Antibody Fv variants against a bacterial LPS-assembly lipoprotein

An aspartate, the second of two side by side in a loop, sits at the center of the site that this antibody Fv is modelled to bind. The target is an LPS-assembly lipoprotein from Alphaproteobacteria. All structures and binding outcomes described here come from computation, and none has been measured.

Target sequence: MWLFDRRTLLILTAAALTGCGFAPAYGPSGPAAQLLDGVTVDAPKTRDEQLLVQELETRLGRTDQGRFELGYVLSFAEKRMAVTADNITTRFNLVGTVEYALRNPDDGTVLTKGSVSSFTGYSTTSSTVATLASERDARRRLATILADQIVTRLIAASPGLPE

Starting design: VH: EVQLVQSGAEVKKPGESLKISCKGSGYDFTYRSIGWVRQMPGKGLEWMGMISLHNMSTRYSPSFQGQVTISADKSITTAYLQWSSLKASDTAMYYCARLYFRPRGGEGTPWGQGTLVTVSS VL: DIVMTQTPLSSPVTLGQPASISCRSSQSNTDPLYPFTLSWLQQRPGQPPRLLIYKDDPGASGVPDRFSGSGAGTDFTLKISRVEAEDVGVYYCMQNPQGLATFGGGTKVEIK

This is the structural model for those sequences.
């Protein structure tokens, strides 16, 4: 049985908080560190999946040799949210859902799984070129949000993963 | 070089117990799985089951559930296949293997050399 | 249970000629979270099996480029473009969904 020095504890606590909340937390805290460069993300088949995978790999690292494999089923859907008196849509919500599974590549068993969802919006009151740019930006922002949610879930599940 | 080295050949009588081993080396097995395969004389390959070294869980083919016990000692990277009471029909070659869904560079997909088990009165 | 049916049972072939081995699965495994993993194994006489082909790609370094795998859905093929004496042996297809492997019955390749 041992006691923490309160002064040492405060210093260690403050250092740990500086990395939270906006990037994968791969500090020396043990189980989450095995995710860094340890996950092989399934190859994307669509442009939306390319956006998701790009964000996942930015946060997890990229490897073809991971201890874990990450699979997903991505769905984006557009909903018209604002319409003029002439029945012209001026705003869309883009709703995204990802079902994911982290697998043992040796035997295909699922180590953790879940589902995440979110949405972004864009407007169509500009030129055709500006509307396409807004839509692409909304898809990128949505992929970023969903990737962040997935990584957060994997980090939270990491104490139960094999060491 | 990843290697799986199995225990030597066994000659047994019906009703005796037996435990054969498969030792892994040349790689960190702490998150890998080891499977067992039976090959009866002149026959094809049969999957018996596996053990996942990351959580020590086992899964058996339905034909072998309750017929054998698969276990491991993680500290020495060794998997075991065990019978409580052998039958003459257990006469076969037994392989251990790491069966990857996707091969990994440098690791390979090793099979053990086989352990011949002969059960006769 | 998934059943893997191989044809032919025996494939005698003249040195330097092609050989083709078929494998049919009783189920198509198209689950995006658990992708398909058909493999081909080679067992030379007196040796343990080895991984030859994973899906469409060589399973290990040192597999000659004369071996190729193809297929989709339930039907898969292993081809040897030019059979050599060292290719004699038994070839198995295998699926391993979630650690419950199923093997085909095997195809013996031999030289005429």
């Amino acid at each position: 049985m041992w006691l923490f020095d309160r002064r040492t504890l405060l210093i260690l606590t403050a250092a740990a908080l500086t990395g939270c909340g906006f990037a994968p937390a791969y500090g020396p805290s043990g189980p989450a560190a095995q995710l860094l460069d340890g996950v092989t993300v399934d190859a994307p088949k669509t442009r939306d999946e390319q956006l998701l995978v790009q964000e996942l790999e930015t946060r997890l690292g990229r490897t073809d040799q991971g201890r874990f494999e990450l699979g997903y089923v991505l769905s984006f859907a557009e909903k018209r949210m604002a319409v003029t008196a002439d029945n012209i849509t001026t705003r869309f919500n883009l709703v995204g859902t990802v079902e994911y599974a982290l697998r043992n590549p040796d035997d295909g068993t699922v180590l953790t799984k879940g589902s995440v969802s979110s949405f972004t919006g864009y407007s169509t009151t500009s030129s055709t070129v500006a509307t396409l740019a807004s839509e692409r930006d909304a898809r990128r922002r949505l992929a970023t949000i969903l990737a962040d949610q997935i990584v957060t879930r994997l980090i939270a599940a990491s104490p139960g993963l094999p060491e | 070089e990843v290697q799986l080295v199995q225990s030597g050949a066994e000659v047994k009588k019906p009703g005796e117990s037996l435990k054969i081993s498969c030792k892994g080396s040349g790689y960190d097995f702490t998150y890998r799985s080891i499977g067992w395969v039976r090959q009866m004389p002149g026959k094809g390959l049969e999957w018996m089951g596996m053990i996942s070294l990351h959580n020590m869980s086992t899964r058996y083919s339905p034909s072998f559930q309750g017929q054998v016990t698969i276990s491991a000692d993680k500290s020495i990277t060794t998997a075991y296949l065990q019978w409580s009471s052998l039958k003459a029909s257990d006469t076969a070659m037994y392989y251990c293997a790491r069966l990857y869904f996707r091969p990994r560079g440098g690791e390979g997909t090793p099979w053990g050399q086989g352990t011949l088990v002969t059960v006769s009165s | 249970d998934i059943v893997m049916t191989q044809t032919p049972l025996s494939s005698p072939v003249t040195l330097g000629q092609p050989a083709s081995i078929s494998c049919r699965s009783s189920q198509s495994n198209t689950d995006p979270l658990y992708p398909f993993t058909l493999s081909w194994l080679q067992q030379r006489p007196g040796q343990p099996p080895r991984l030859l082909i994973y899906k469409d790609d060589p399973g290990a370094s040192g597999v000659p480029d004369r071996f190729s795998g193809s297929g989709a859905g339930t039907d898969f093929t292993l081809k040897i473009s030019r059979v050599e004496a060292e290719d004699v042996g038994v070839y198995y297809c295998m699926q391993n969904p979630q650690g419950l492997a199923t093997f085909g019955g095997g195809t013996k390749v031999e030289i005429k």

Binder residues carry the prefix HC (heavy chain) or LC (light chain), and residues without a prefix belong to the target. Numbering is sequential along each chain and follows no antibody scheme. In the starting design, CDR-H1, H2, H3 and L3 gather around the loop holding D106 and D107, while CDR-L1 lies against neighboring strands. Each candidate is made from, and compared with, the best design so far, called the incumbent.

Predicted binding strength for the HC H54Y candidate is about level with the starting design. In CDR-H2, the histidine rests against L111 and P162. The larger tyrosine keeps P162 and exchanges L111 for packing and a hydrogen bond with N104, while HC R32 loses its packing against D106. The gains and losses seem to cancel, and the histidine stays.

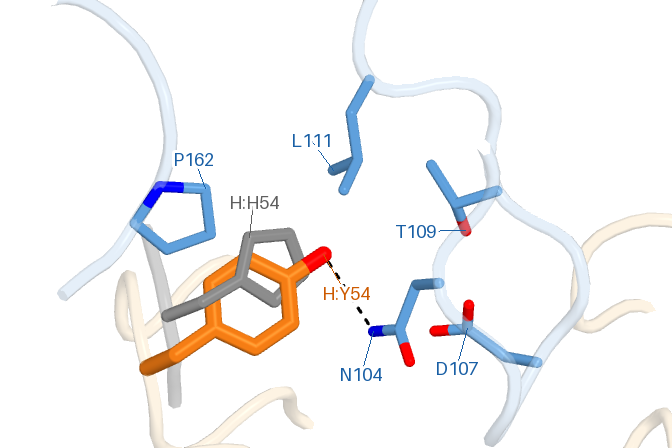
HC H54Y is shown near N104, L111 and P162, with the old side chain gray, the new one orange and target residues blue. These views use one predicted model apiece and draw its polar contacts as dashes; the discussion ignores those that don't recur across predictions.

Carrying HC Y31R + LC Q98E, the binder is predicted to bind worse than the incumbent. Beforehand, HC Y31 in CDR-H1 lies against R67, and LC Q98 in CDR-L3 shares a backbone hydrogen bond with D107. The candidate cannot be placed reliably on the target, so its contacts are unknown. Either replacement could bring like charges together, and neither is kept.

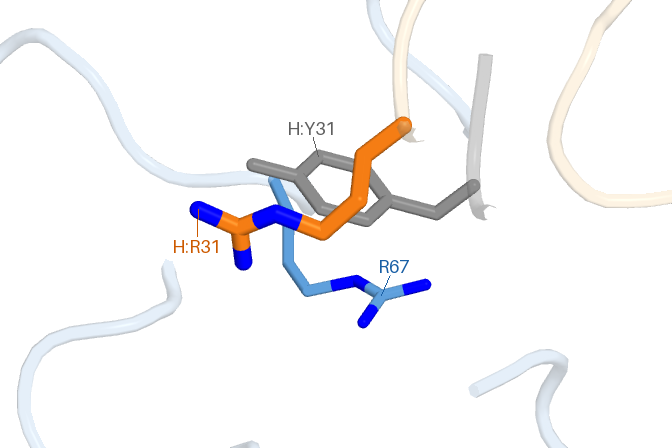
HC Y31R is shown with target residue R67.

The computed effect of LC Y34T + LC Q98H on binding is favorable, and this candidate becomes the incumbent. In CDR-L1, a tyrosine resting on V110 gives way to a smaller threonine that only grazes R103, G108 and V110. LC H98 keeps the backbone hydrogen bond with D107. Elsewhere, LC P35 loosens from R103, HC Y27 reaches Q65, and HC R32 hydrogen-bonds to the backbones of Q65 and G66. Less bulk may let the Fv settle differently, though this comparison cannot separate the two replacements.

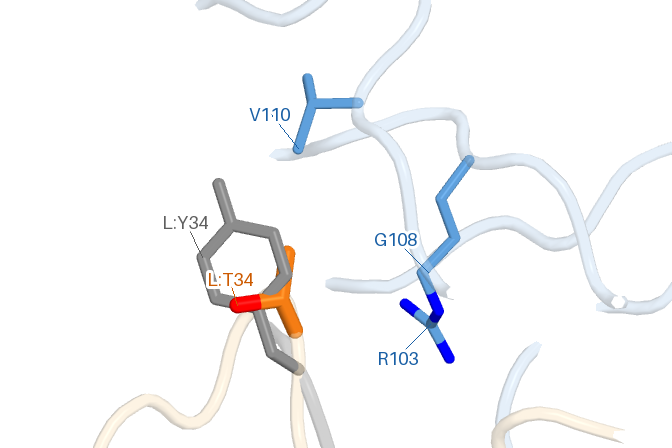
LC Y34T is shown with target residues R103, G108 and V110.

In silico, the affinity of the HC L99I + LC H98E candidate declines, and the incumbent stands. Leucine and isoleucine at HC 99, in CDR-H3, both make only marginal contact with D106, and LC E98 preserves the backbone bond with D107. The heavy chain even gains contacts with D107 and G66, so contacts do not explain the decline. A glutamate near the acidic loop is one possible cause.

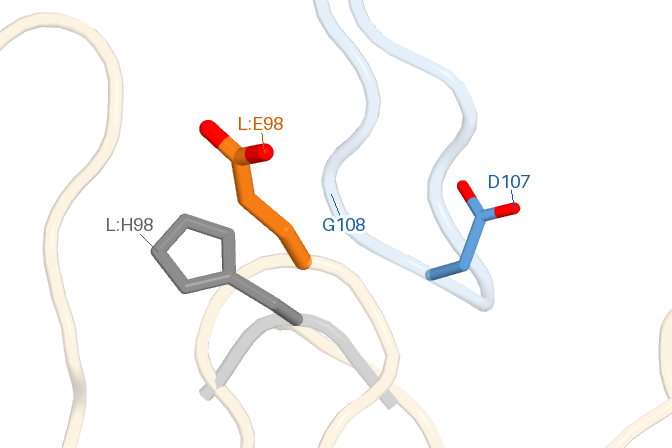
LC H98E is shown with target residues D107 and G108.

With HC F101Y + HC G105K applied, binding is expected to stay about the same. In CDR-H3, HC F101 lies against R103, D107 and G108 and shares a backbone bond with D106, whereas the tyrosine only brushes P105 and D106. Neither residue at HC 105 makes lasting contact. A new salt bridge from HC R32 to D106 and packing of HC M50 against D107 may offset the losses here and at Q65 and G66. The incumbent is retained.

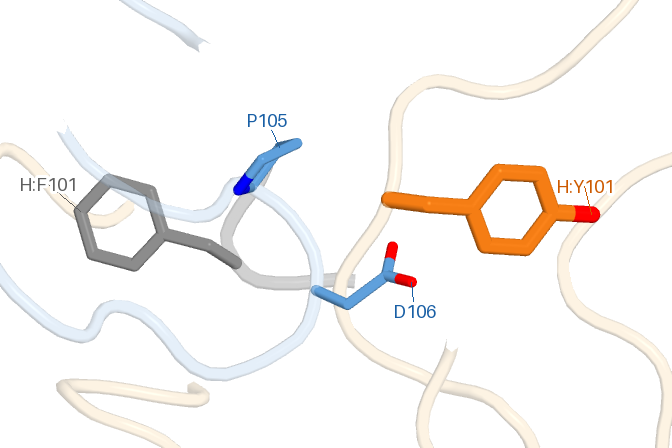
HC F101Y is shown with target residues P105 and D106, the old binder overlaid on the new pose.

Modelled binding strength for HC F101H + LC P35E is lower than for the incumbent, and the pair is dropped. The histidine keeps the phenylalanine's contacts and adds hydrogen bonds to E69 and the backbone of P105. In CDR-L1, the proline's faint contact with R103 disappears with glutamate. Losing proline's rigidity may unsettle that loop, but the cost cannot be assigned to either replacement.

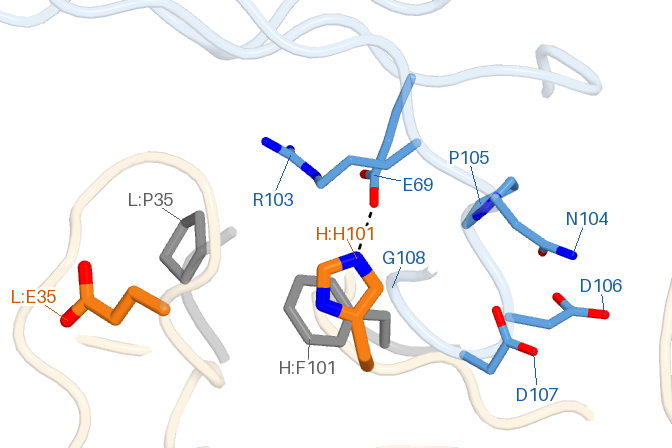
HC F101H + LC P35E is shown with target residues E69 and R103 through G108.

Carrying HC H54Y + LC T34N, the binder is predicted to bind much like the incumbent, which stays in place. Either ring at HC 54 rests on P162. The asparagine engages more than threonine does, lying against R103 and hydrogen-bonding to the G108 backbone, but CDR-H1 loses contacts with Q65 and G66. Another small polar residue thus appears acceptable at LC 34.

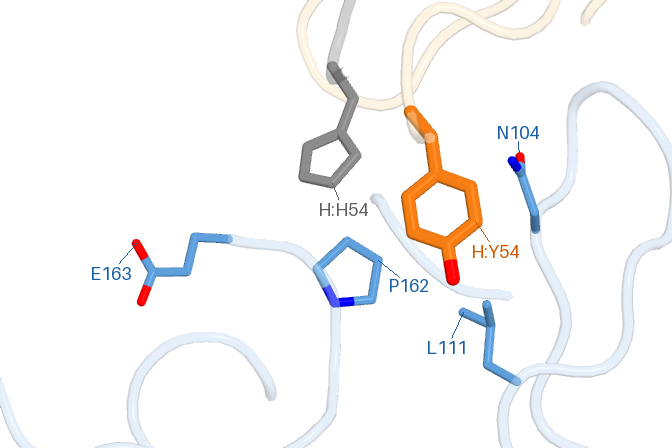
HC H54Y is shown with target residues N104, L111, P162 and E163.

The computed effect of LC T34Y on binding is detrimental, so threonine is kept. The restored tyrosine again presses against V110, while HC Y27 leaves Q65 and the backbone bond with D107 passes from LC H98 to LC G99. This single replacement isolates the advantage of threonine over tyrosine. The ring makes more local contact, but its bulk may compromise the fit of the other loops.

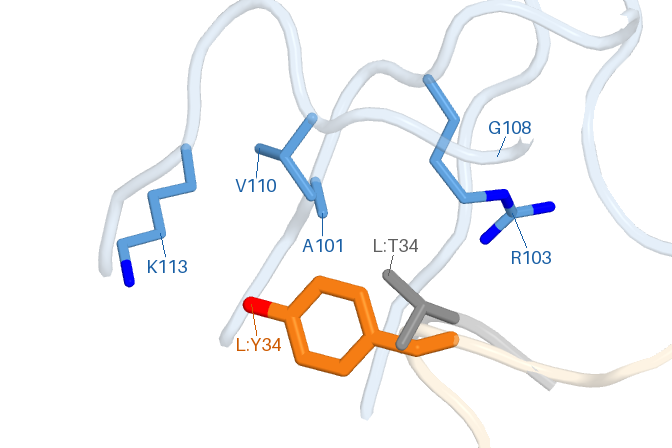
LC T34Y is shown with target residues A101, R103, G108, V110 and K113.

In silico, the affinity of the LC P97R + LC H98D candidate improves, making it the new incumbent. LC P97 has no stable contact, and the arginine only skims G108. LC D98 gives up the histidine's backbone bond with D107 for one with G108, and also lies against V110 and hydrogen-bonds to its backbone. The Fv shifts, bringing HC S33 and HC M50 onto D107 as CDR-H1 releases Q65 and G66. Both candidates with glutamate at LC 98 fare worse, so aspartate's shorter reach may matter more than its charge. Removing the adjacent proline could also help by reshaping CDR-L3.

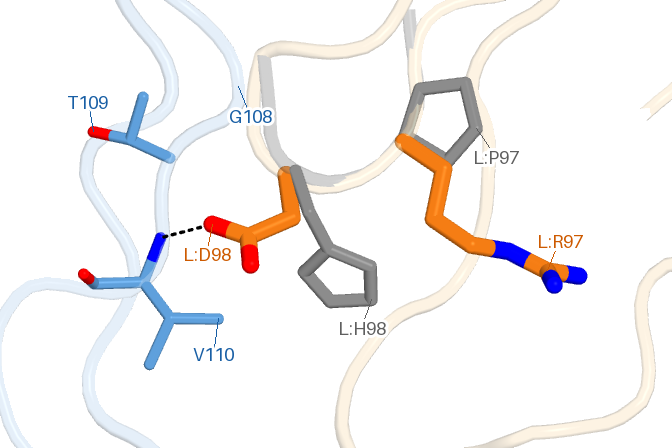
LC P97R + LC H98D is shown with target residues G108, T109 and V110, the old binder overlaid on the new pose.

With HC R59G + LC P32Y applied, predicted binding is greatly reduced, and the incumbent stands. HC R59 in CDR-H2 had lain against T109, while LC P32 rested on V73 and bonded through its backbone to R103. No dependable structure emerges for the candidate. Glycine removes a contacting side chain and tyrosine replaces a compact, rigid one, so either could be responsible.

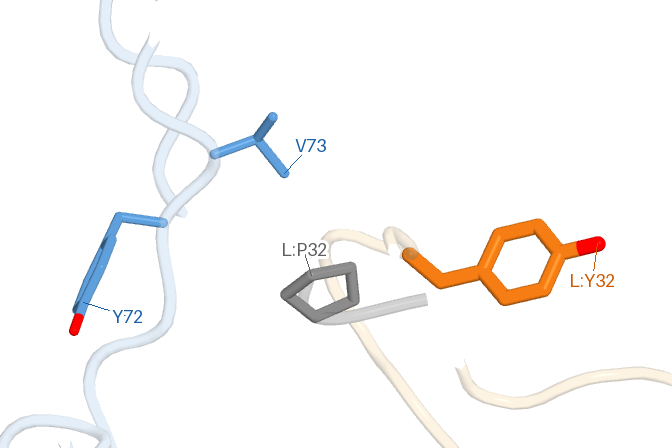
LC P32Y is shown with target residues Y72 and V73.

Modelled binding strength for HC S52H + LC D98F is far lower than for the incumbent, and both are discarded. In CDR-H2, the serine hardly reaches D107, whereas histidine presses against it and forms a hydrogen bond. The phenylalanine lies on G108 and T109 and makes a backbone bond with D107, losing the aspartate's bonds to G108 and V110. The Fv moves, and HC S33 and HC M50 lose their hold on D107. Added bulk at either position may disturb the fit around the loop.

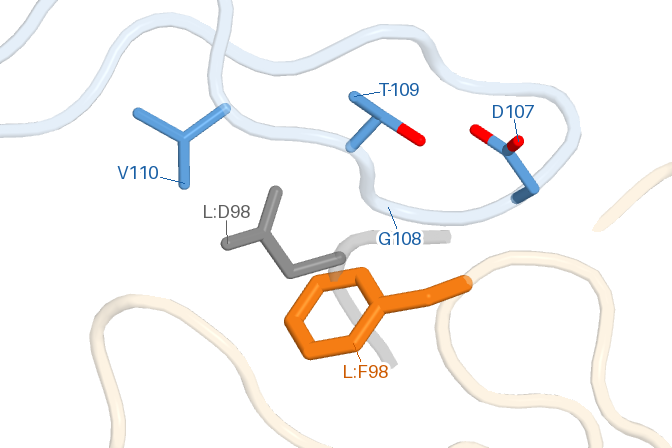
LC D98F is shown with target residues D107 through V110.

Carrying HC S52N, the binder is expected to bind worse than the incumbent, so serine remains. Asparagine turns a marginal contact with D107 into a hydrogen bond, which does not account for the result. Histidine also forms such a bond in a losing candidate, suggesting that small size matters more here.

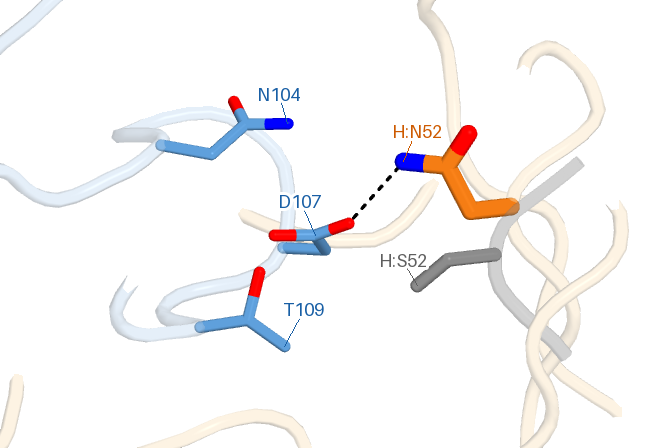
HC S52N is shown with target residues N104, D107 and T109.

The computed effect of HC R59Y + LC D98Y on binding is strongly detrimental, and neither is carried forward. HC Y59 only grazes T109, where arginine fitted closely. LC Y98 skims D107, G108 and T109 without the aspartate's hydrogen bonds, and HC S33 loses its packing against D107. As with phenylalanine, an aromatic ring at LC 98 seems poorly suited to this stretch of polar backbone, although neither ring is tested alone.

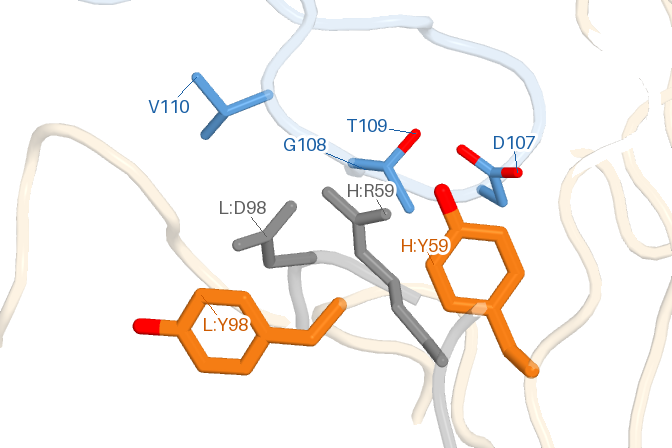
HC R59Y + LC D98Y is shown with target residues D107 through V110.

In silico, the affinity of the HC Y31K candidate improves, and it becomes the incumbent. The tyrosine, which by now rests on P162, gives way to a lysine that lies along E163 and forms a salt bridge with it. HC R102 also gains a salt bridge with D106, HC F101 closes on D106, and HC R59 bonds to the V110 backbone. A positive charge plausibly suits the acidic end of the target chain. The earlier arginine at HC 31 came with a second replacement, and in a design where this position faced R67, which may explain its different outcome.

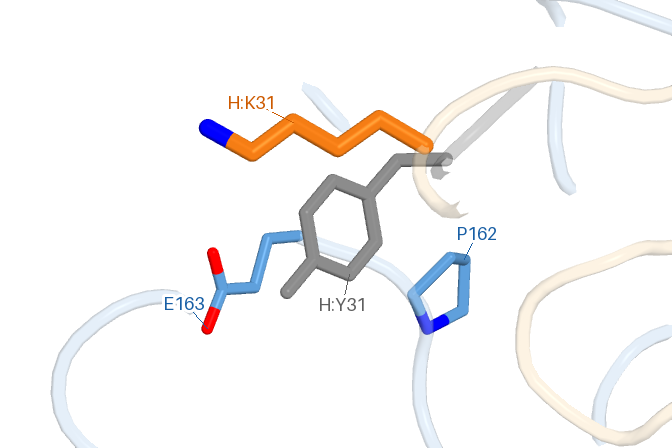
HC Y31K is shown with target residues P162 and E163.

With HC R102S + LC G99Q applied, binding is predicted to fall sharply, and the incumbent is kept. Despite lying near the like charge of R67, HC R102 in CDR-H3 bridges to D106, rests on P105 and bonds to the G66 backbone. Serine does none of this. Glutamine engages D107 and T109 more closely than glycine, but the Fv shifts and HC M50 and HC R59 leave T109. Both the lost arginine and crowding in CDR-L3 are plausible causes.

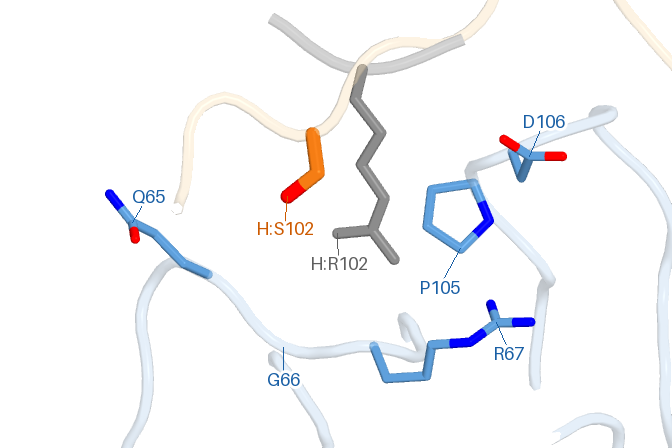
HC R102S is shown with target residues Q65, G66, R67, P105 and D106.

Predicted binding strength for HC R102H + LC T34I is lower than for the incumbent, and the pair is set aside. Histidine, shorter and mostly uncharged, retains only a slight touch on D106 in place of the arginine's interactions. Isoleucine fits against V110, which threonine merely brushes. The result agrees with a preference for arginine at HC 102 and a small polar residue at LC 34, without separating the two.

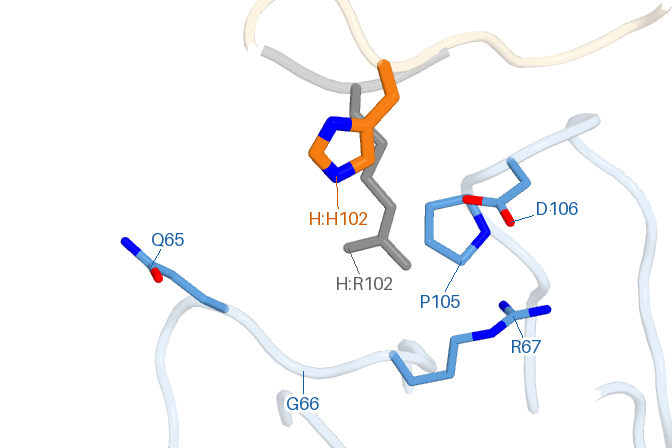
HC R102H is shown with target residues Q65, G66, R67, P105 and D106.

Carrying HC K31Y + HC Y100R, the binder is modelled to bind far worse than the incumbent, and neither is kept. HC Y31 contacts R67, P162 and E163 and bonds to the E163 backbone, but cannot replace the lysine's salt bridge. In CDR-H3, HC R100 lies against D106 as the tyrosine did, yet HC R102 loses its salt bridge there. Undoing the favorable lysine probably explains part of the drop, and a further arginine near D106 may add to it.

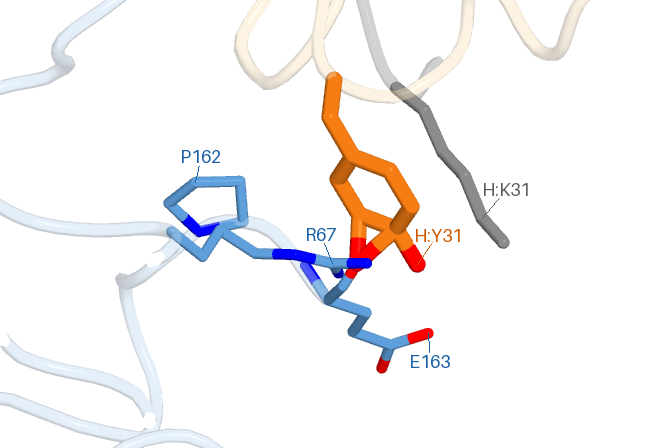
HC K31Y is shown with target residues R67, P162 and E163.

The best design overall differs from the start by HC Y31K + LC Y34T + LC P97R + LC Q98D. It is predicted to bind far better than the starting design, and its interface is modelled with confidence.

Final design: VH: EVQLVQSGAEVKKPGESLKISCKGSGYDFTKRSIGWVRQMPGKGLEWMGMISLHNMSTRYSPSFQGQVTISADKSITTAYLQWSSLKASDTAMYYCARLYFRPRGGEGTPWGQGTLVTVSS VL: DIVMTQTPLSSPVTLGQPASISCRSSQSNTDPLTPFTLSWLQQRPGQPPRLLIYKDDPGASGVPDRFSGSGAGTDFTLKISRVEAEDVGVYYCMQNRDGLATFGGGTKVEIK

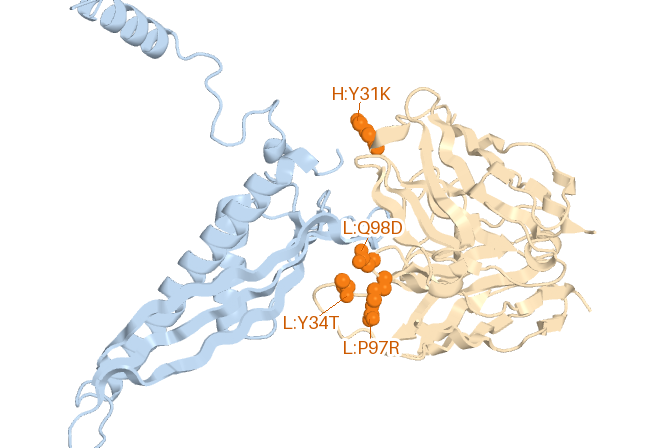
The whole final complex is shown with the target pale blue, the binder pale orange and the side chains that differ from the start as orange spheres.

The predictions favor a binder that surrounds the target's two loop aspartates. D106 takes salt bridges from HC R32 and HC R102 and aromatic packing from HC Y100 and HC F101. D107 is held by uncharged residues, including HC S33, HC M50, HC L99 and LC N96. Around this core, the favored design has a lysine at HC 31 for E163, a long arginine at HC 59 along T109, and a short aspartate at LC 98, next to LC R97, for the backbone of G108 and V110. The nonpolar LC P32 and LC L33 cover the strands around V73, while small polar side chains are preferred at LC 34 and HC 52.

The predictions disfavor tyrosine at LC 34 and asparagine at HC 52. On the less direct evidence of paired replacements, they also argue against glutamate or a large aromatic ring at LC 98, shorter side chains at HC 102, and loss of the CDR-L1 prolines. An added local contact often accompanies weaker predicted binding, so each replacement is best judged by how the whole Fv sits around the loop.